# Mutations in a minibinder against a Clostridium DUF3990 domain-containing protein

The target is a DUF3990 domain-containing protein from Clostridium.

Target sequence: MIVYHGSNIDIKEPKIIQSNRALDFGFGFYTTTFKEQAEKWAIRKCTNFKGEIEGKPTVSIYELDLELAKKDYEVHEYEGVTNEWLEFILMNRKDINSKSPYDITIGEVADDQVFATVNLLSRGWIDINAATQRLKFKSPNNQVCINNEEVIKKCLKYIGMEVVK

Starting minibinder sequence: GLTLEERFEASLKDLADAFEFADEAYEEYGITENARSLIKRLAYYLQFGQPLSPQDDEEYSDELIKEMIEWIKEELKEAAENQ

Folding the sequences together gives this model.
């Protein structure tokens, strides 16, 4: 399958970079199957807070052999906005040291709408079913997170790049 | 009542309030999408000490946060005056 990574640089040799941030699916190399989503990520990476573009928004392109990965590695896909997806994201976002139980994690992106809803849930004003229903109207999106460096080496092949615009 | 800028500052104490304010400022007062997005990203960072988006890896210094707040206030002031 083809996956895309948006950034300010072309990433020929992707790596899992440990950072001081809690991510939706934990430490990993984050991609998407939606080229337009990767383009928006690249533009955001190159955009200062005043909305001015600095540098060259860049999309790196890879082939992910998901079927090969499934043979030897733990691949998990969350289908849509579900209670299980929301609980997983909340757990990972609270603990910067959380280790993923998966080698590849696929699901929707948690955006600003998710975190407004999470605040209501954490205050006890809504329950998880109401939170999930509130989030069902998001635009189509995904993230394909590779949580294991060995999977990057064996299953992810760089095939090109494009500069956005 | 409170000015748009004063409502913005008050909203930063609660993530849901800030996100609702950003959407209202966009829909009712016509701030840019960039300004709407910045309010949300700033509010999230102030609460959690990290960027909202997985693609953002910047740390916000106290000086940068101050610059973001002042820039947002200017955008809100202009939006209110253009009603």
């Amino acid at each position: 399958m083809i996956v895309y990574h948006g950034s300010n640089i072309d990433i020929k040799e992707p790596k899992i970079i440990q950072s001081n941030r809690a991510l939706d699916f934990g430490f990993g190399f984050y991609t998407t199957t939606f080229k337009e989503q990767a383009e928006k990520w690249a533009i955001r990476k190159c955009t200062n807070f005043k909305g001015e573009i600095e540098g060259k928004p860049t999309v790196s392109i890879y082939e992910l052999d998901l079927e090969l990965a499934k043979k030897d590695y733990e691949v998990h896909e969350y289908e849509g906005v579900t209670n299980e997806w929301l609980e997983f994201i909340l757990m990972n976002r609270k603990d910067i040291n959380s280790k993923s139980p998966y080698d590849i994690t696929i699901g929707e992106v948690a955006d600003d709408q998710v975190f407004a809803t999470v605040n209501l849930l954490s205050r006890g004003w809504i329950d998880i079913n109401a939170a999930t229903q509130r989030l069902k109207f998001k635009s189509p999106n995904n993230q394909v997170c590779i949580n294991n460096e060995e999977v990057i080496k064996k299953c992810l092949k760089y095939i090109g790049m494009e500069v956005v615009k | 009542g409170l000015t748009l800028e004063e409502r913005f500052e008050a909203s930063l104490k609660d993530l849901a309030d800030a996100f609702e304010f950003a959407d209202e400022a966009y829909e009712e007062y016509g701030i840019t999408e960039n300004a709407r997005s910045l309010i949300k990203r700033l509010a999230y960072y102030l609460q959690f000490g990290q960027p909202l988006s997985p693609q953002d890896d910047e740390e916000y210094s106290d000086e940068l946060i101050k610059e973001m707040i002042e820039w947002i206030k200017e955008e809100l002031k202009e939006a209110a005056e253009n009603q």

Every structure and every effect on binding described here is predicted by computation rather than measured.

## Aspartate in place of Tyr44

Tyr44, in the binder's third helix, hydrogen-bonds to the target's Arg93 and rests against its Phe115. With aspartate here, the mutant ranks far worse than the parent sequence. The complex can no longer be modelled reliably, probably because a short, charged side chain cannot replace a ring that both covers Phe115 and carries a hydroxyl out to Arg93.

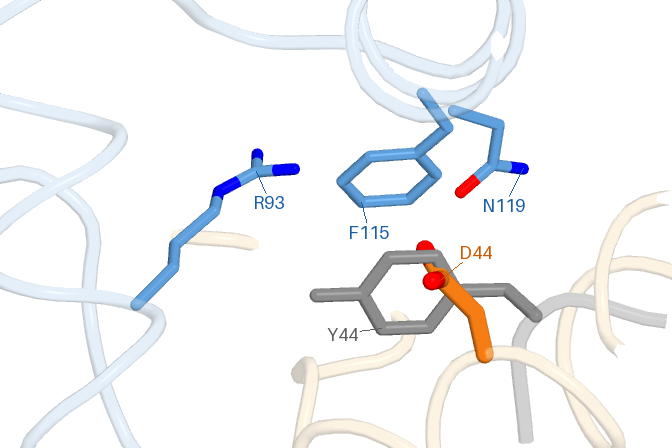
Aspartate (orange) in place of the binder's Tyr44 (gray), with the target's Arg93, Phe115 and Asn119 (blue). Here and below, any dashes link polar atoms that lie close in one sampled model; the text goes by what most predictions agree on, which may be fewer bonds.

## Proline in place of Asp62

Asp62 lies in the binder's fourth helix and has no lasting contact with the target. The proline mutant ranks better and becomes the parent sequence. Pro62 also stays clear of the target, although the binder's Pro51 now meets the target's Arg21. Proline is often well tolerated near the start of a helix, and may help by restraining the backbone.

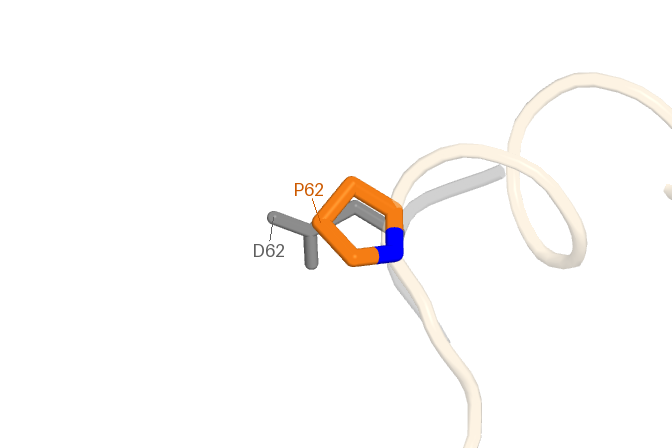
Proline in place of the binder's Asp62, with no target residue near enough to draw.

## Proline in place of Asp57

The binder's loop residue Asp57 pairs with the target's Lys45 in the starting design, but has no stable partner in the parent sequence. Proline here gives a better predicted binder and is carried forward. It only grazes the target's Arg21, so the gain may come from stiffening a loop that makes several backbone hydrogen bonds to the target.

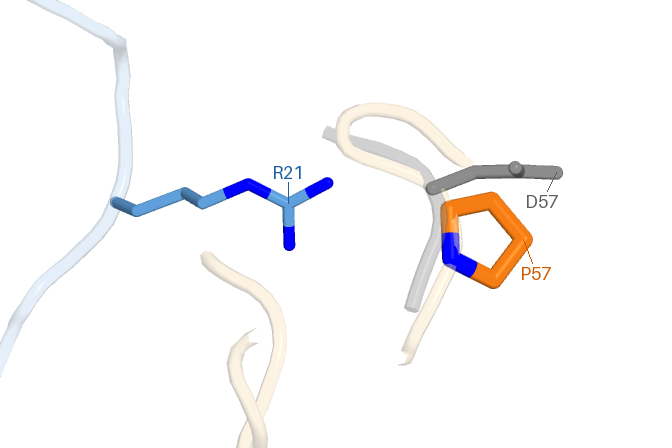
Proline in place of the binder's Asp57, beside the target's Arg21.

## Histidine in place of Asn34 and asparagine in place of Pro54

Asn34, in the binder's third helix, hydrogen-bonds to the backbone of the target's Phe49 and touches Gly51. Pro54, in the binder's loop, makes a backbone hydrogen bond to the target's Arg21 and contacts Leu23. The double mutant ranks better, and both mutations join the parent sequence.

His34 hydrogen-bonds to the backbone of both Phe49 and Gly51, and lies against these residues and Lys50. Asn54 keeps the proline's contacts, while its neighbour Ser53 gains a hydrogen bond to the target's Arg44. A polar ring plausibly suits the exposed target backbone, but the two mutations' contributions cannot be separated.

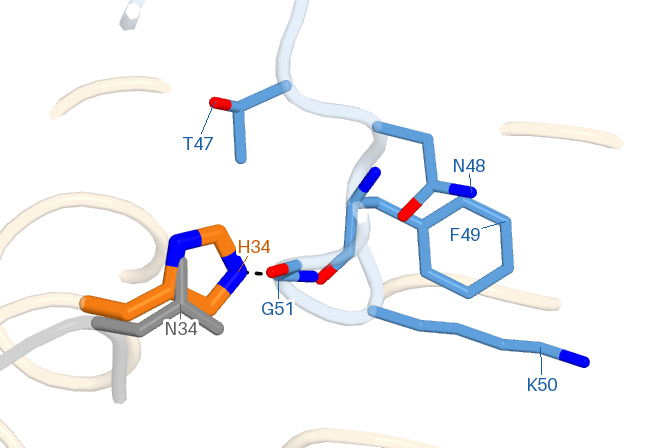
Histidine in place of the binder's Asn34, with the target's Thr47, Asn48, Phe49, Lys50 and Gly51.

## Histidine in place of Gln55 and tyrosine in place of Trp71

The binder's loop residue Gln55 lies against the target's Trp41, Arg44 and Lys45, and Trp71, in the fourth helix, covers the target's Phe49 and Lys50. The mutant is a far poorer predicted binder. His55 hydrogen-bonds to Trp41 but loses the other two partners, while Tyr71 keeps both contacts and adds a hydrogen bond to the Lys50 backbone. The new bonds evidently do not compensate, perhaps because close packing matters more.

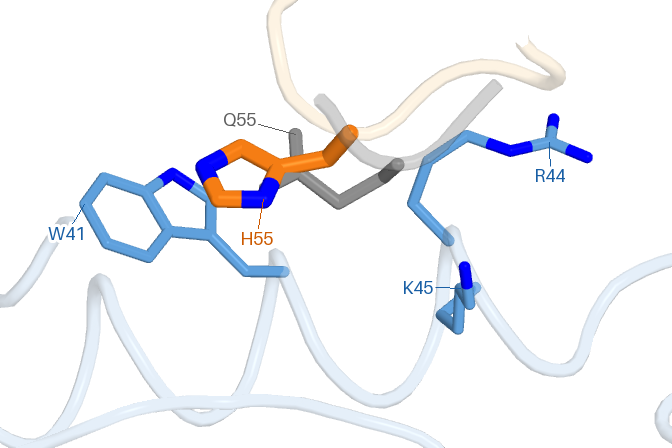
Histidine in place of the binder's Gln55, with the target's Trp41, Arg44 and Lys45.

## Histidine in place of Gln55

Here only the binder's Gln55 changes, from its position among the same three target residues. The mutant ranks worse. Histidine again reaches only Trp41, suggesting that its rigid ring fits less well than flexible glutamine. The milder drop implies that Tyr71 adds to the double mutant's penalty, though it is not tested alone.

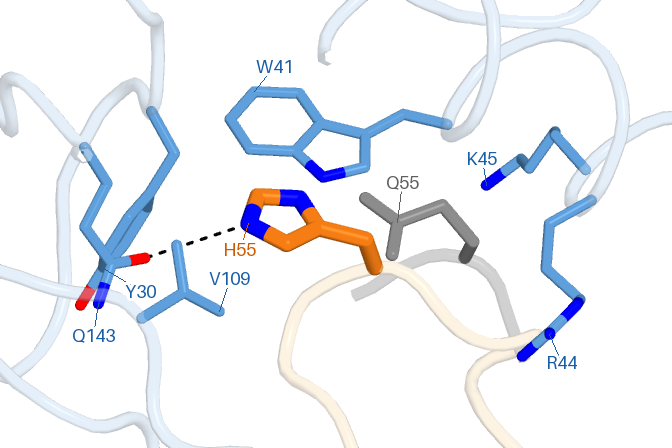
Histidine in place of the binder's Gln55, with target residues including Trp41, Arg44 and Lys45.

## Arginine in place of Ala16

Ala16, in the binder's second helix, sits against the target's Asn119. Arginine makes a poorer predicted binder. It contacts the target's Leu120 instead, and may be too long for a spot that a methyl group fills. Its charge may also be unwelcome near the target's Arg123.

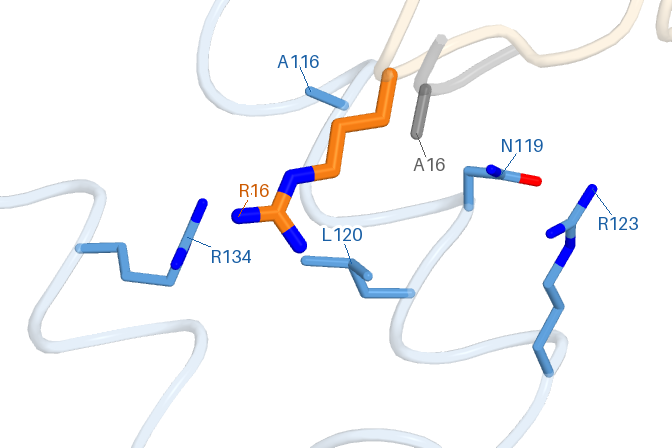
Arginine in place of the binder's Ala16, with the target's Ala116, Asn119, Leu120, Arg123 and Arg134.

## Tryptophan in place of Gln55

This mutation puts a larger ring where the binder's glutamine meets the target's Trp41, Arg44 and Lys45. It ranks worse than the parent sequence. Tryptophan retains all three contacts, but the binder's Arg41 leaves the target's Arg44, and its Tyr44 loses the hydrogen bond to Arg93. The added bulk probably shifts how the binder sits.

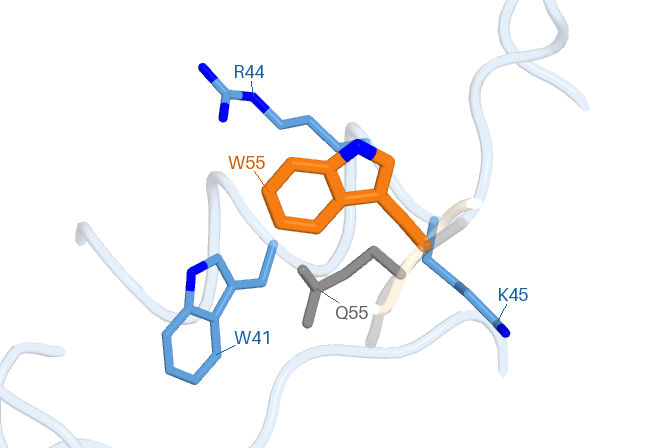
Tryptophan in place of the binder's Gln55, with the target's Trp41, Arg44 and Lys45.

## Glycine in place of Ala43 and alanine in place of Asn82

Neither Ala43, in the binder's third helix, nor Asn82, in its fourth, consistently touches the target. The mutant ranks about level with the parent sequence and is not kept. The new residues make no lasting contacts either, which probably explains the indifference.

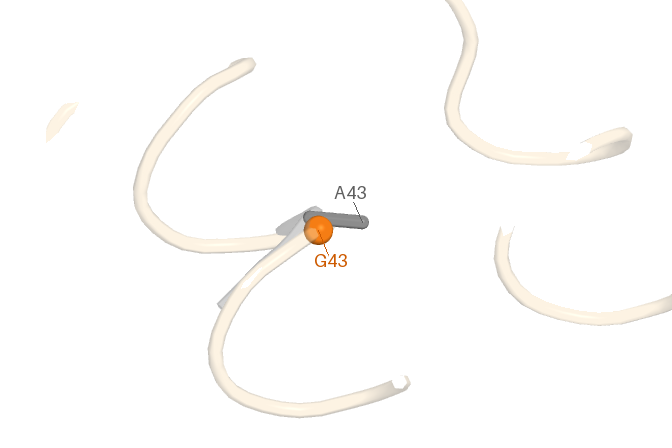
Glycine in place of the binder's Ala43, with no target residue within drawing range.

## Phenylalanine in place of Tyr44 and threonine in place of Pro51

The binder's Tyr44 engages the target's Arg93 and Phe115, and its loop residue Pro51 leans on the target's Arg21. Together the mutations give a poorer predicted binder. Phe44 still meets Phe115 but lacks the hydroxyl that bonds to Arg93. Thr51 hydrogen-bonds to Arg21 and, through its backbone, to Arg93. The missing hydroxyl, a looser loop, or both could be responsible.

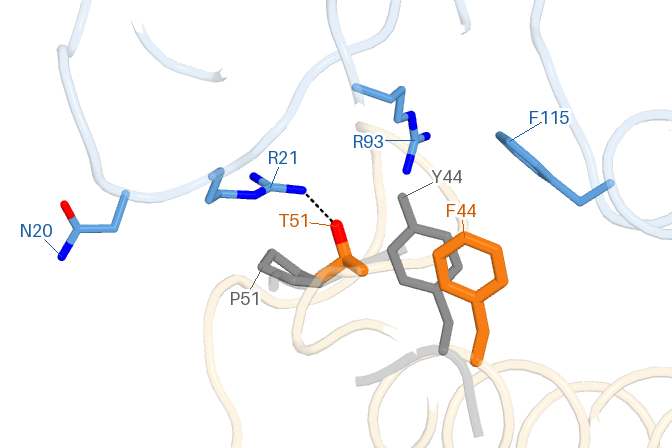
Phenylalanine in place of the binder's Tyr44 and threonine in place of Pro51, with the target's Asn20, Arg21, Arg93 and Phe115.

## Alanine in place of Leu38

Leu38, in the binder's third helix, is one of several side chains surrounding the target's Phe49. Shortening it to alanine ranks worse. Ala38 scarcely reaches the ring, and the binder's His34 loses its contact with Phe49 and both hydrogen bonds to the target backbone. Leucine's hydrophobic bulk seems to hold this target loop in position.

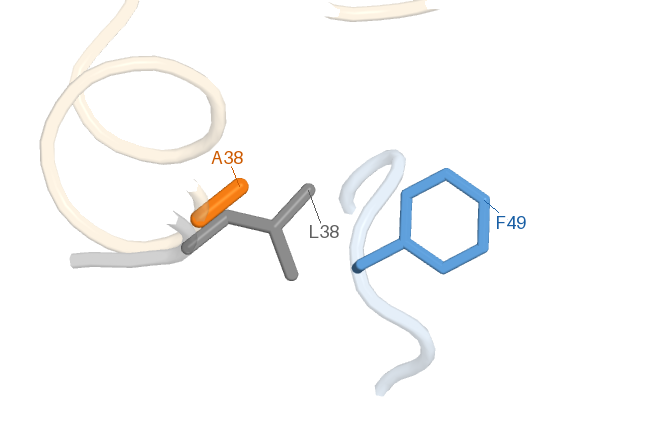
Alanine in place of the binder's Leu38, beside the target's Phe49.

## Tryptophan in place of Gln50

The binder's loop residue Gln50 only brushes the target's Asn20, Ala22, Arg93 and Ile96. Tryptophan leaves the ranking essentially unchanged and is not adopted. It sits against Asn20, Ala22 and Ile96 and hydrogen-bonds to the Arg93 backbone, while the binder's Ser53 loses its bond to the target's Arg44. There appears to be room for a ring, but no net benefit.

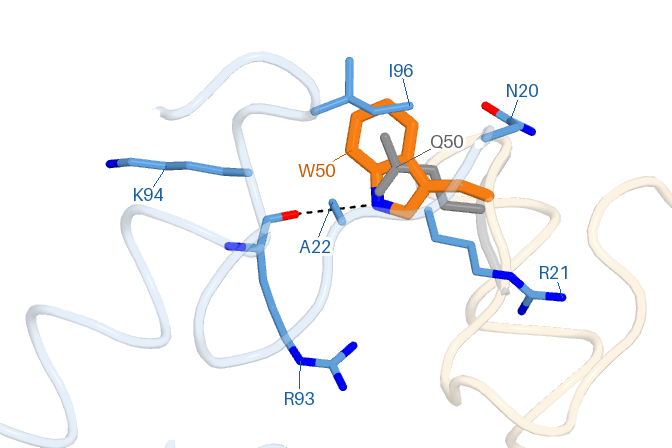
Tryptophan in place of the binder's Gln50, with target residues including Asn20, Ala22, Arg93 and Ile96.

## Glutamine in place of Glu20 and tyrosine in place of Arg41

Glu20, in the binder's second helix, grazes the target's Leu120. Arg41, in the third, lies against the target's Arg44 despite their like charges. The mutant ranks worse. Gln20 makes no lasting contact, and Tyr41 keeps the contact with Arg44 without the repulsion, so these local contacts do not explain the decline.

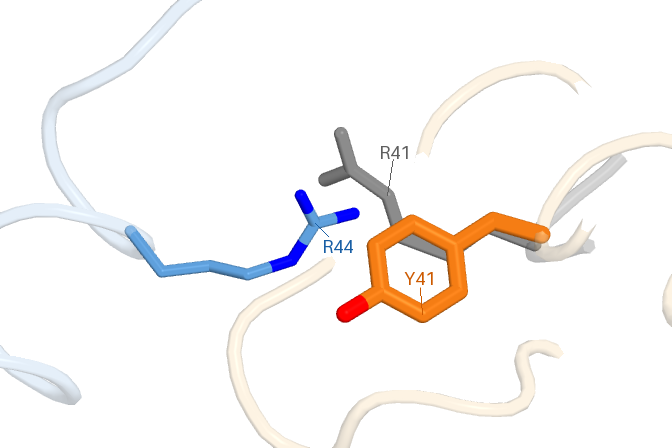
Tyrosine in place of the binder's Arg41, beside the target's Arg44.

## Serine in place of Asp17 and aspartate in place of Asn54

Asp17, in the binder's second helix, has no regular target partner, whereas Asn54 meets the target's Arg21 and Leu23. The result is a poorer predicted binder. Ser17 remains unengaged, and Asp54 keeps the old contacts while adding a salt bridge to Arg21. The binder's Ser53 loses its bond to the target's Arg44, but the tryptophan mutant at position 50 tolerates that loss, so the cause is unclear.

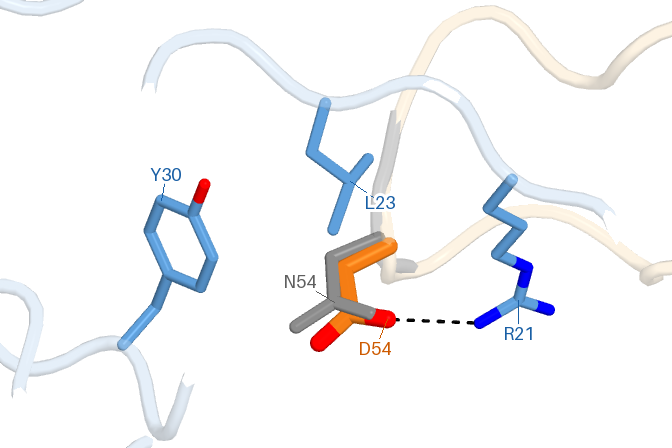
Aspartate in place of the binder's Asn54, with the target's Arg21, Leu23 and Tyr30.

## Asparagine in place of Ser37

Ser37, in the binder's third helix, makes only glancing contact with the target's Arg44. The mutant ranks much the same, and the parent sequence stands. Asn37 has no persistent target contact, suggesting a peripheral position.

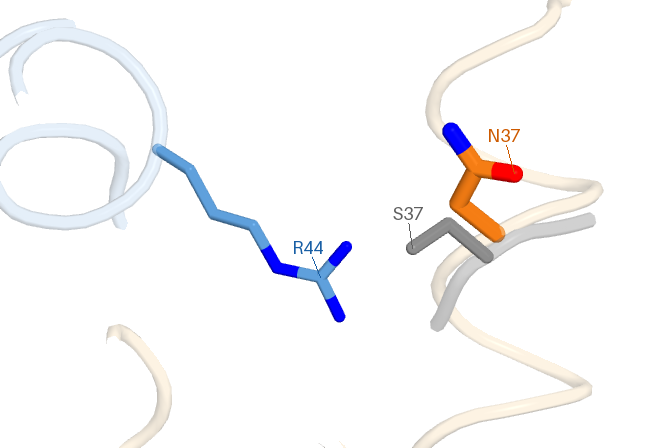
Asparagine in place of the binder's Ser37, near the target's Arg44.

## Alanine in place of Pro57 and lysine in place of Glu59

The binder's loop residues Pro57 and Glu59 lightly touch the target's Arg21 and Asn20, respectively. This mutant ranks worse. Ala57 meets the target's Lys45, and Lys59 finds no stable partner. The binder's Gln55 loses Lys45, and its Glu58 trades a hydrogen bond to the Asn20 backbone for a salt bridge with the target's Arg44. A more flexible loop, or added positive charge near a basic surface, may account for the drop.

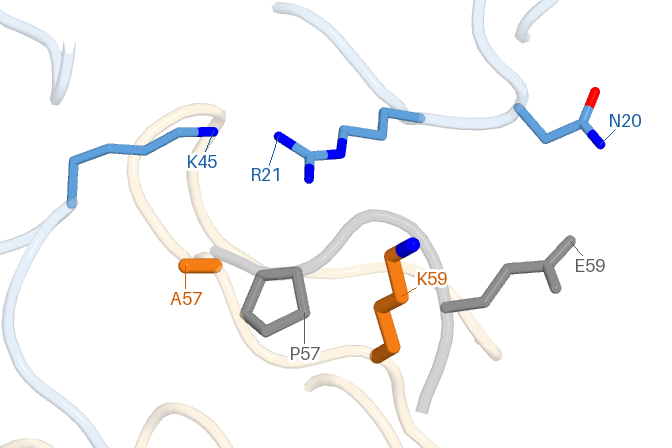
Alanine in place of the binder's Pro57 and lysine in place of Glu59, with the target's Asn20, Arg21 and Lys45.

## The final design and what the target favors

The best design carries histidine in place of Asn34, asparagine in place of Pro54, and proline in place of both Asp57 and Asp62. It ranks far better than the starting design, and its interface is predicted with confidence.

Final sequence: GLTLEERFEASLKDLADAFEFADEAYEEYGITEHARSLIKRLAYYLQFGQPLSNQDPEEYSPELIKEMIEWIKEELKEAAENQ

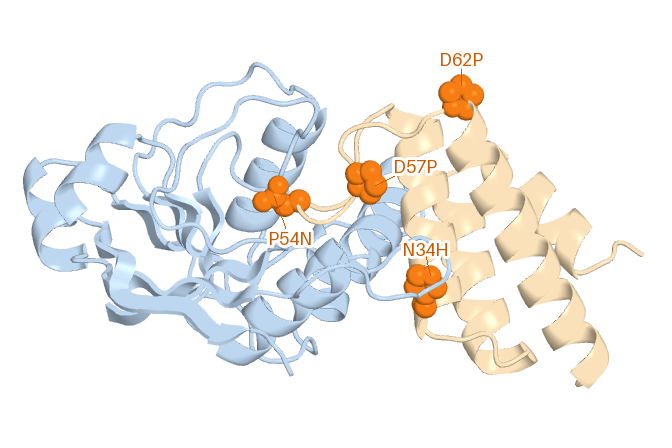
The final complex, with the target in pale blue, the binder in pale orange and the mutated side chains as orange spheres.

The predictions favor a binder that encloses the target's Phe49 with large hydrophobic side chains, namely Leu38 and Trp71, joined by Leu64 and Met68. A polar ring, His34, meets the adjoining target backbone. They also favor tyrosine at binder position 44, bridging the target's Arg93 and Phe115, and a small residue at 16 against Asn119. The binder's Phe19 and Leu52 cover Phe115, and its Asp14 and Lys40 pair with the target's Arg123 and Asp112, although these four are never varied.

In the binder's long loop, the predictions favor backbone hydrogen bonds to the target's Asn20 and Arg21, glutamine at 55, and proline at 57 and at nearby helix position 62. They disfavor aspartate at 44, alanine at 38, arginine at 16, and histidine or tryptophan at 55. An extra hydrogen bond or salt bridge does not by itself guarantee a better predicted binder.